# Fitting a minibinder to a DUF374 domain-containing protein

The site on this DUF374 domain-containing protein from Bacilli poses a mixed chemical problem. Its helices display leucine, isoleucine and tyrosine among lysines, while a neighboring loop combines nonpolar side chains, positive charges and exposed backbone. A binder has to cover the greasy surface without leaving buried polar groups unpaired.

Target sequence: MFKKFKRNMQIKKYTLLGNAIKETYLKNYDKITNHVELSDDVFIKQFIIVSWHQGIGAMLHFLLVTKPPKLAVIMSNNPQNFICIPLFEHLNIEIIRQDENDTNAFARAKQIHHYLTEGYSIFNFSDGPNGPSKVFKKDMLFFSKKYKIPILPLIATADNYTLLRKSWDQSYLLNAKTSQFWVRNDVSMVVTDLEKDALTITKQLNELESELFELRDSTK

Starting minibinder, 67 residues: MSSKEYMALLADFVEKNGDESTKRVFRILKSFDDDDDDLLGIAISFLAFLFPDDPYIEELRREIEES

In silico complex, binder last:
Amino acid sequence: MFKKFKRNMQIKKYTLLGNAIKETYLKNYDKITNHVELSDDVFIKQFIIVSWHQGIGAMLHFLLVTKPPKLAVIMSNNPQNFICIPLFEHLNIEIIRQDENDTNAFARAKQIHHYLTEGYSIFNFSDGPNGPSKVFKKDMLFFSKKYKIPILPLIATADNYTLLRKSWDQSYLLNAKTSQFWVRNDVSMVVTDLEKDALTITKQLNELESELFELRDSTK
Amino acid sequence: MSSKEYMALLADFVEKNGDESTKRVFRILKSFDDDDDDLLGIAISFLAFLFPDDPYIEELRREIEES
Repeated sequence: MFKKFKRNMQIKKYTLLGNAIKETYLKNYDKITNHVELSDDVFIKQFIIVSWHQGIGAMLHFLLVTKPPKLAVIMSNNPQNFICIPLFEHLNIEIIRQDENDTNAFARAKQIHHYLTEGYSIFNFSDGPNGPSKVFKKDMLFFSKKYKIPILPLIATADNYTLLRKSWDQSYLLNAKTSQFWVRNDVSMVVTDLEKDALTITKQLNELESELFELRDSTK
Repeated sequence: MSSKEYMALLADFVEKNGDESTKRVFRILKSFDDDDDDLLGIAISFLAFLFPDDPYIEELRREIEES
């Protein structure tokens, strides 16, 4: 009872914080020049979209700008992740959560199955929720193989940001000096071999990130 | 300087310079029992949105990023 009460209070605090930040952001984001370089079929065809957790601030901006239809995001039940909930609700993005019983791999898989069979795309940070940073976790590859749904590697970044240097993901958060934003995807694939394809997709993410960081840094 | 010490500097800045909405955000931030580097990063990122040209906030942002 005490542990659950403390957890629920933290969730409420992070949700309130997330709403205040969202309202500030919504008033200020429209000045950013958006370089959206996506394949024509993104958000038309069904994908399992993967990225690195470091880019979460840019990814939230991407979702705000593109307003994807029929998207579900994977979010762990760590209370700090509830900071993103108000923006997801604002955008009508569905949330696949692990409940507070961490033995619930079946419950998470059931939600993934539900949204995939209803035609939703799914978004996941493949090194999340807790890292290690840029180490690809293969759980989404199983669903790509099972449902014949392609994995879409995608990276977003911005020219100016606040770097959370001490966090496990060293995430970059867009700020008021942000003036340019870039998002790109690489070639998608339906998974046939979890181990081999994880290496391929990791390489795609890292190469795409390197290309976008060079572009970002060349404007300086 | 520790994350708690930086958070106190940001809270002092907000008390002197913030509107009621900003003060509300910092009341929420201060209500967490455990300040950590992630909360500090969120706090400084939020203030950088509200005070983009303030040299004190920019100095603190750089210090926090580099620490």

All structures and outcomes here come from a structure prediction model, and no binding has been measured. Each design makes a swap in the running best, initially the starting minibinder, and is compared with it. Target residues are labelled as such; all others belong to the binder.

## Binder helix 3 and its flanks

Design 1. Asp38, in helix 3, only grazes target Ser167. What does D38E do?

Result: The swap is predicted to be harmless, and the running best stays. Glu38 hydrogen-bonds to target Gln80, but Ser45 loses contact with target Thr162 and Leu173, so gain and loss may cancel.

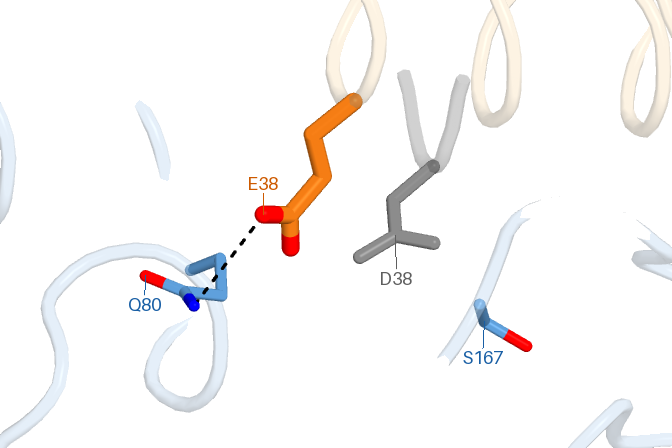
D38E is shown near target Gln80 and Ser167, with the old side chain gray, the new one orange and target residues blue. Each close-up shows one of several predicted models, with close polar atoms joined by dashes; the text counts only contacts that most of the models share.

Design 2. Leu50, in helix 3, rests against target Thr24. How does L50F fare?

Result: The calculation disfavors it. Phe50 still meets target Thr24, while Glu65 loses its hydrogen bond to the backbone of target Leu163. The larger ring may alter how the binder sits.

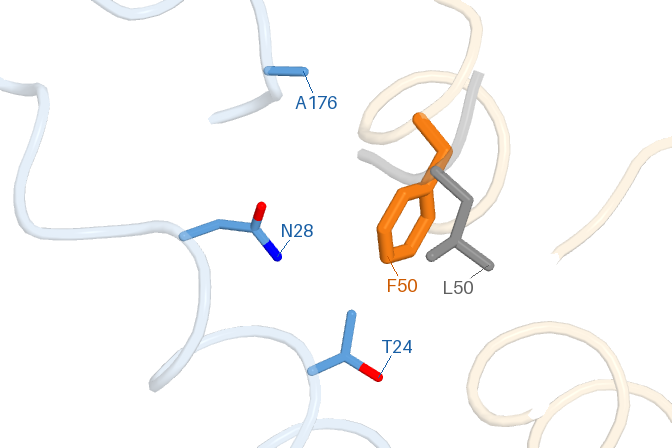
L50F is shown with target Thr24, Asn28 and Ala176.

Design 3. Leu39, in helix 3, lies against target Tyr14. What follows from L39V?

Result: This design is less likely to bind, by the model. Val39 hardly reaches target Tyr14, probably because it is too short.

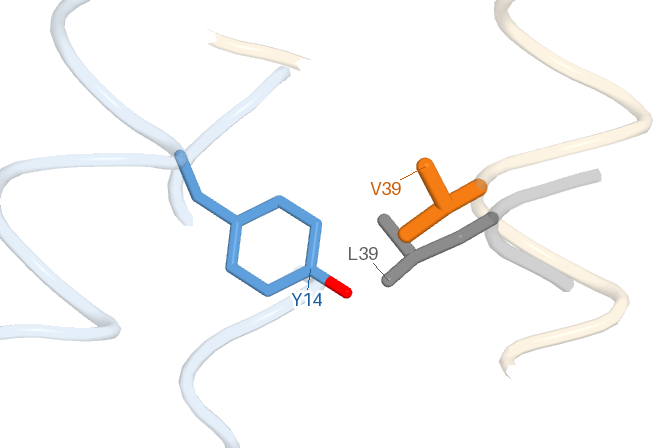
L39V is shown with target Tyr14.

Design 4. Glu58, in helix 4, brushes target Lys177. Does E58G matter?

Result: The prediction is about the same, and the swap is not kept. Gly58 has no lasting target contact, suggesting that the glutamate contributes little.

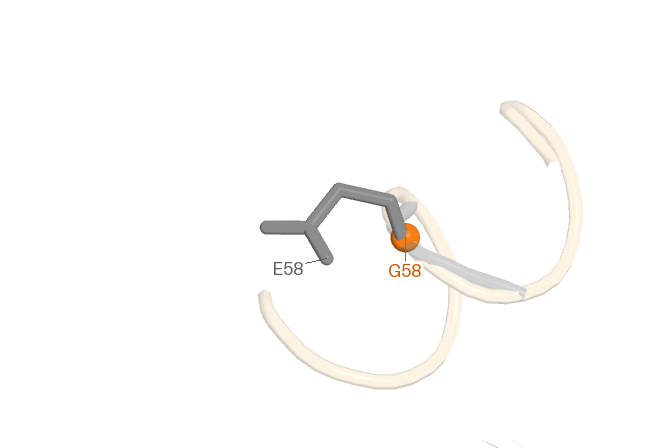
E58G is shown with the old binder laid onto the new pose and no target residue close enough to draw.

Design 5. Gly41, in helix 3, is just within reach of target Thr162, Leu164 and Leu173. What happens with G41Y?

Result: The calculation is indifferent, so glycine stays. Tyr41 meets target Leu164 and hydrogen-bonds to the backbone of target Arg165. Contacts lost by Ser31, Asp37 and Ser45 may offset this.

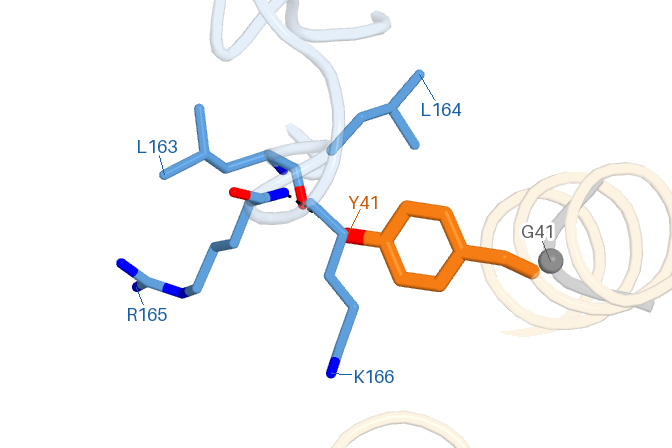
G41Y is shown with target Leu163, Leu164, Arg165 and Lys166, the old binder laid onto the new pose.

Design 6. Pro52, in the loop after helix 3, sits against target Ala176. What does P52S change?

Result: It is predicted to be harmless but is not carried forward. Ser52 touches target Asn175 and hydrogen-bonds to the backbone of target Lys177, apparently an even trade.

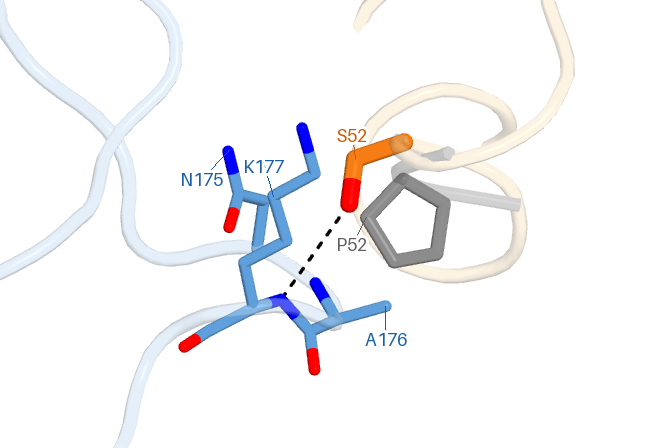
P52S is shown with target Asn175, Ala176 and Lys177, the old binder laid onto the new pose.

## The nonpolar face of helix 3

Design 7. Ile42 contacts target Ile83. What is the effect of I42Y?

Result: The calculation favors it, and it becomes the running best. Tyr42 keeps target Ile83 and adds target Tyr14, Leu164 and Leu173. The ring probably fills space between the target's helices and loop. Nearby contacts also rearrange, and Ser31 lets go of target Lys13.

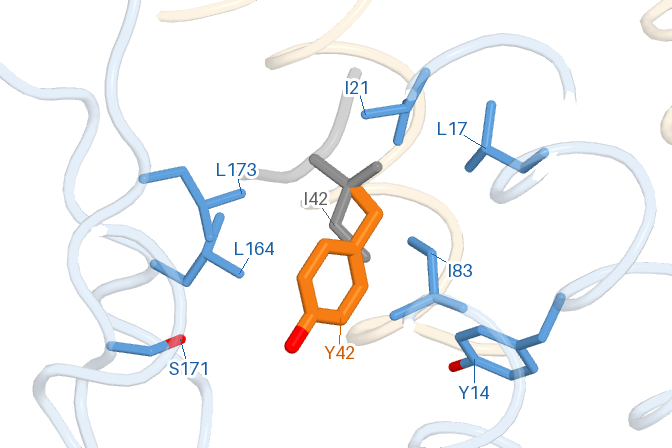
I42Y is shown with target Tyr14, Leu17, Ile21, Ile83, Leu164, Ser171 and Leu173.

Design 8. With Tyr42 in place, Leu50 only skims target Thr24. How does L50F fare in this setting?

Result: The model makes binding far less likely. Phe50 presses more closely on target Thr24, and Asp36 loses its packing against target Tyr14. The ring may be too bulky in either setting, though the contacts do not explain so large a drop.

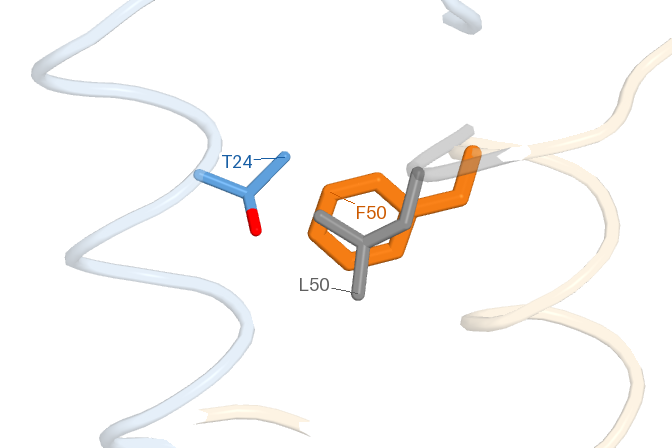
L50F is shown with target Thr24.

Design 9. Leu39 now contacts target Lys13 and Tyr14, and its backbone hydrogen-bonds to the latter. What does the isomeric swap L39I do?

Result: It is predicted to be very harmful. Ile39 keeps only the packing against target Tyr14, and the binder shifts. Valine and isoleucine both branch next to the backbone, so leucine's shape seems to matter beyond its greasiness.

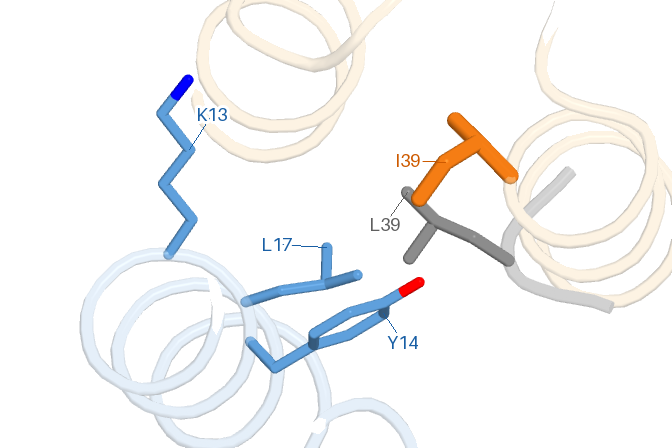
L39I is shown with target Lys13, Tyr14 and Leu17.

## Between the target's helices and loop

Design 10. Ser45, in helix 3, lightly touches target Thr162, Leu164 and Leu173. What comes of S45D?

Result: The swap is disfavored by the calculation. Asp45 meets target Leu164 and Arg165, hydrogen-bonding to the latter's backbone, but Asp36 loses target Tyr14 and Asp37 loses its salt bridge to target Lys166. Partly burying a charge may add to the cost.

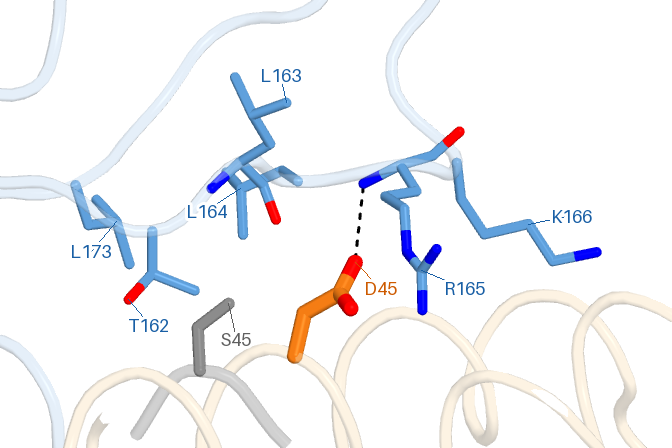
S45D is shown with target Thr162, Leu163, Leu164, Arg165, Lys166 and Leu173.

Design 11. Pro52 still rests on target Ala176. How does P52L compare?

Result: Binding becomes less likely, by the model. Leu52 reaches target Lys177 as well, but the salt bridge from Asp37 to target Lys166 goes. This loop may accept a small serine more easily than a bulky leucine, although the two are tried in different backgrounds.

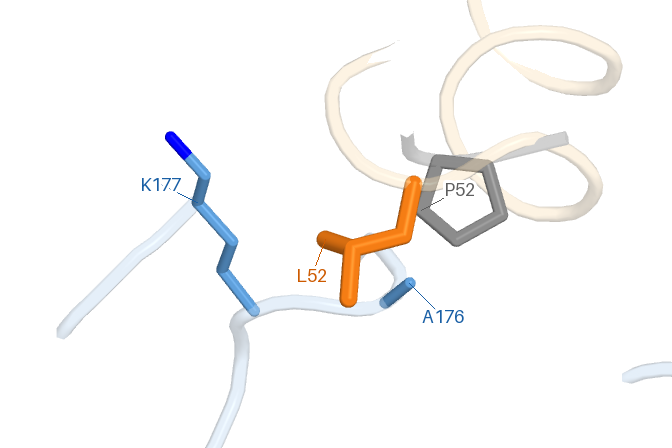
P52L is shown with target Ala176 and Lys177.

Design 12. Phe46, in helix 3, lies across target Leu17, Ala20, Ile21 and Thr24. What does F46S do?

Result: The calculation strongly disfavors it. Ser46 makes only faint contact with target Leu17 and Ile21, and the binder moves. A small polar group probably leaves this largely nonpolar patch uncovered.

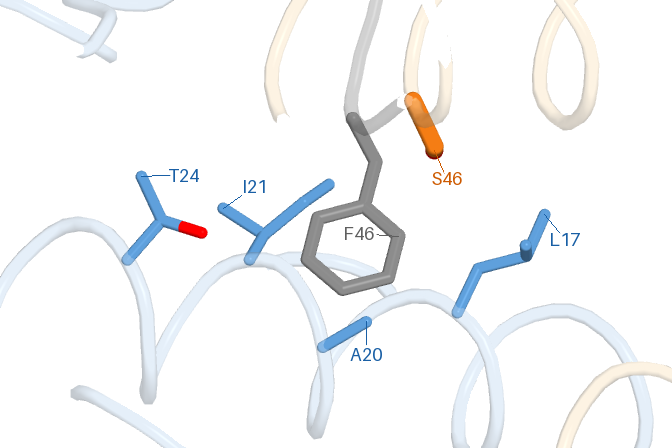
F46S is shown with target Leu17, Ala20, Ile21 and Thr24.

Design 13. Ala43, in helix 3, grazes target Leu17. What about A43S?

Result: It is predicted to be harmful. Ser43 makes the same slight contact, while Asp37 loses its salt bridge. The local contacts offer no clear explanation, though a hydroxyl may be poorly suited beside leucine.

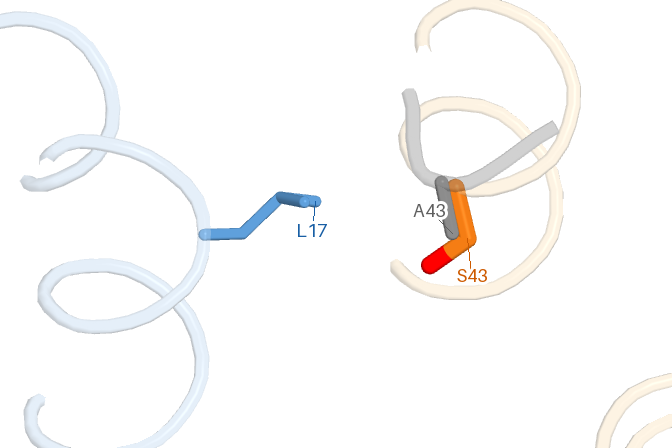
A43S is shown with target Leu17.

## The polar rim

Design 14. Asp36, in the loop before helix 3, hydrogen-bonds to target Gln10 and Tyr14 and leans on that tyrosine. What follows from D36N?

Result: By the model, this design is far less likely to bind. Asn36 loses those hydrogen bonds and scarcely meets target Tyr14. The charged carboxylate is probably a better acceptor here than an amide of similar size.

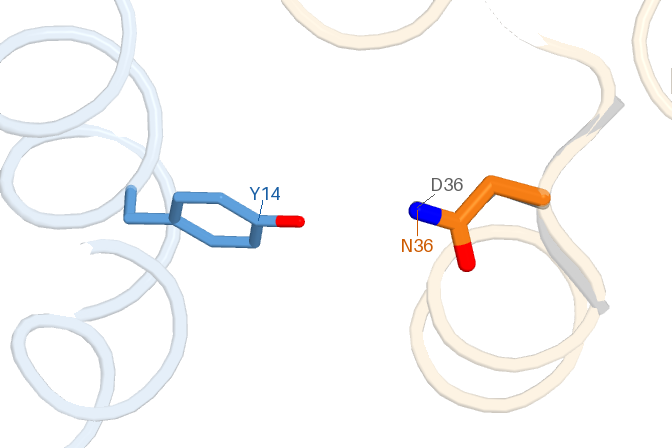
D36N is shown with target Tyr14, the old binder laid onto the new pose.

Design 15. Glu65, in helix 4, hydrogen-bonds through its backbone to target Arg165. How does E65W fare?

Result: The calculation shows no clear preference, so glutamate stays. Trp65 lies against target Leu164 and Lys166, and new salt bridges form elsewhere while that of Asp37 disappears. These changes may balance out.

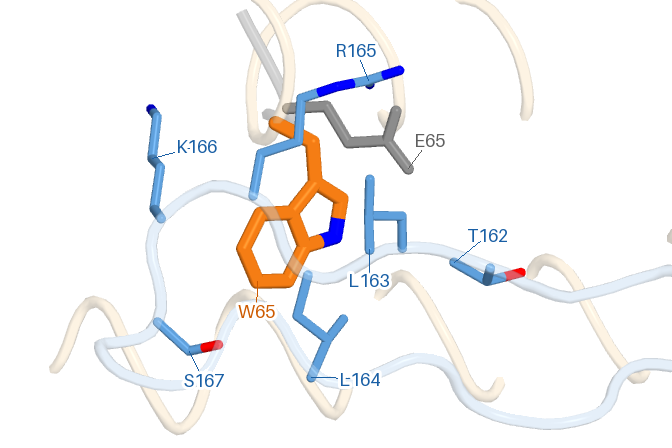
E65W is shown with target Thr162, Leu163, Leu164, Arg165, Lys166 and Ser167.

## The side of helix 3 facing the target loop

Design 16. Ser45 remains in marginal contact with target Thr162, Leu164 and Leu173. What does S45N do?

Result: It is predicted to be very helpful and joins Tyr42 in the running best. Asn45 fits against target Thr162 and Leu173, hydrogen-bonding to that threonine and to the backbone of target Leu174. The amide reaches farther than serine and, unlike aspartate, is neutral and can donate hydrogen bonds, which likely suits this loop.

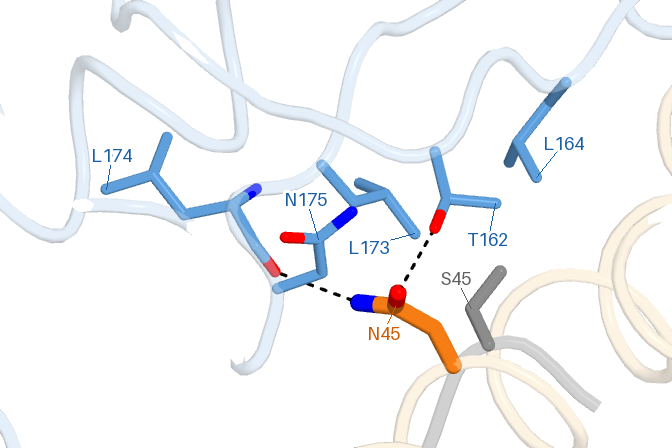
S45N is shown with target Thr162, Leu164, Leu173, Leu174 and Asn175.

Design 17. Tyr42 now touches target Tyr14, Ile21, Ile83, Leu164 and Leu173. With Asn45 present, what does the reversal Y42I do?

Result: It is strongly disfavored by the calculation. Ile42 contacts target Leu17, Ile83 and Leu173 but gives up target Tyr14, Ile21 and Leu164. Asn45 apparently cannot make up for the ring's reach.

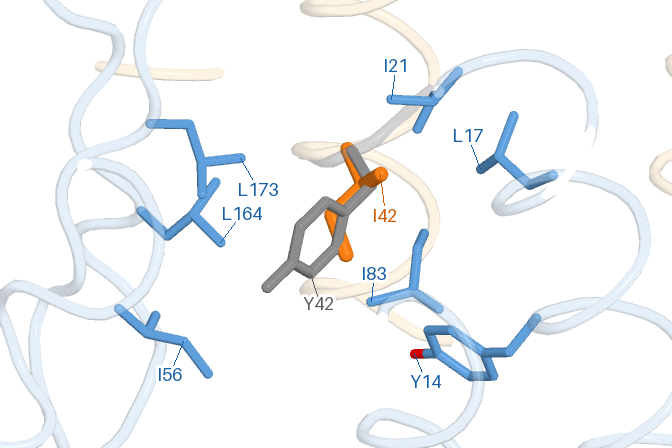
Y42I is shown with target Tyr14, Leu17, Ile21, Ile56, Ile83, Leu164 and Leu173.

Design 18. Asp38 brushes target Tyr14 and Ser167. What happens with D38F?

Result: Predicted binding becomes far less likely. Phe38 contacts target Tyr14, Gln80, Leu164 and Ser167, yet the backbones of Leu29 and Ser31 lose their hydrogen bonds to target Lys13. Since glutamate is tolerated in the starting design, the cause may be the ring's bulk or the loss of negative charge.

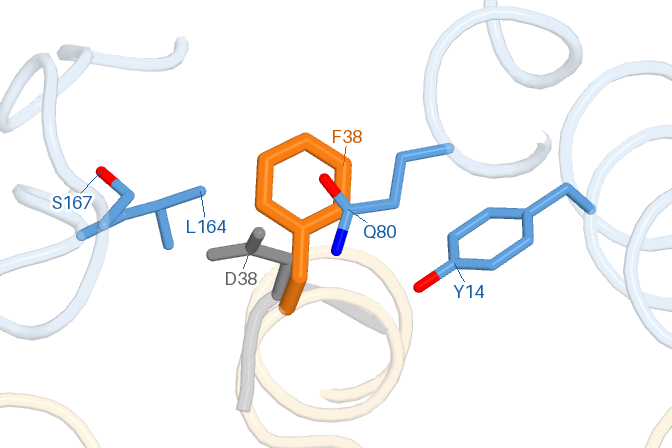
D38F is shown with target Tyr14, Gln80, Leu164 and Ser167.

## The whole interface

The overall best is design 16, carrying I42Y/S45N. The calculation strongly favors it over the start, and its interface is predicted with confidence.

Final sequence: MSSKEYMALLADFVEKNGDESTKRVFRILKSFDDDDDDLLGYAINFLAFLFPDDPYIEELRREIEES

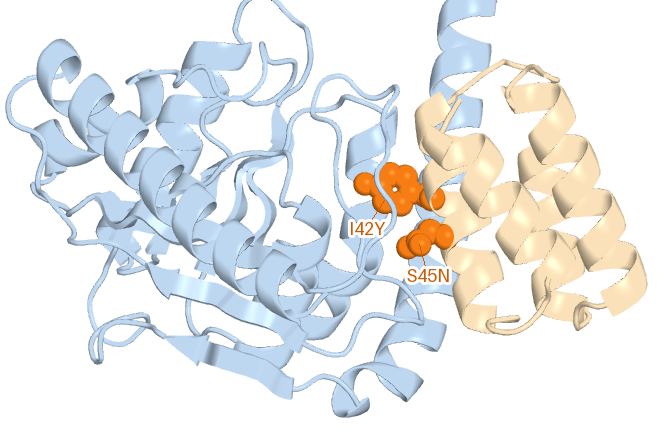
The final complex is shown with the target pale blue, the binder pale orange and the side chains changed by I42Y/S45N as orange spheres.

The predictions favor a binder whose helix 3 spans the target's helices and loop. They call for leucine at 39 against target Lys13 and Tyr14, tyrosine at 42 reaching from target Tyr14 to target Leu164 and Leu173, and phenylalanine at 46 over the patch around target Ile21. The favored polar partners are just as specific: aspartate at 36 for target Gln10 and Tyr14, and neutral asparagine at 45 for target Thr162 and the backbone of target Leu174.

The predictions argue against valine or isoleucine at 39, isoleucine at 42, serine at 43 or 46, asparagine at 36, aspartate at 45, phenylalanine at 38 or 50, and leucine at 52. Positions 41, 58 and 65 tolerate the swaps tried without gaining from them. Added contact alone is a poor guide here, because the modelled gains come from side chains whose shape and hydrogen bonding appear to match their surroundings.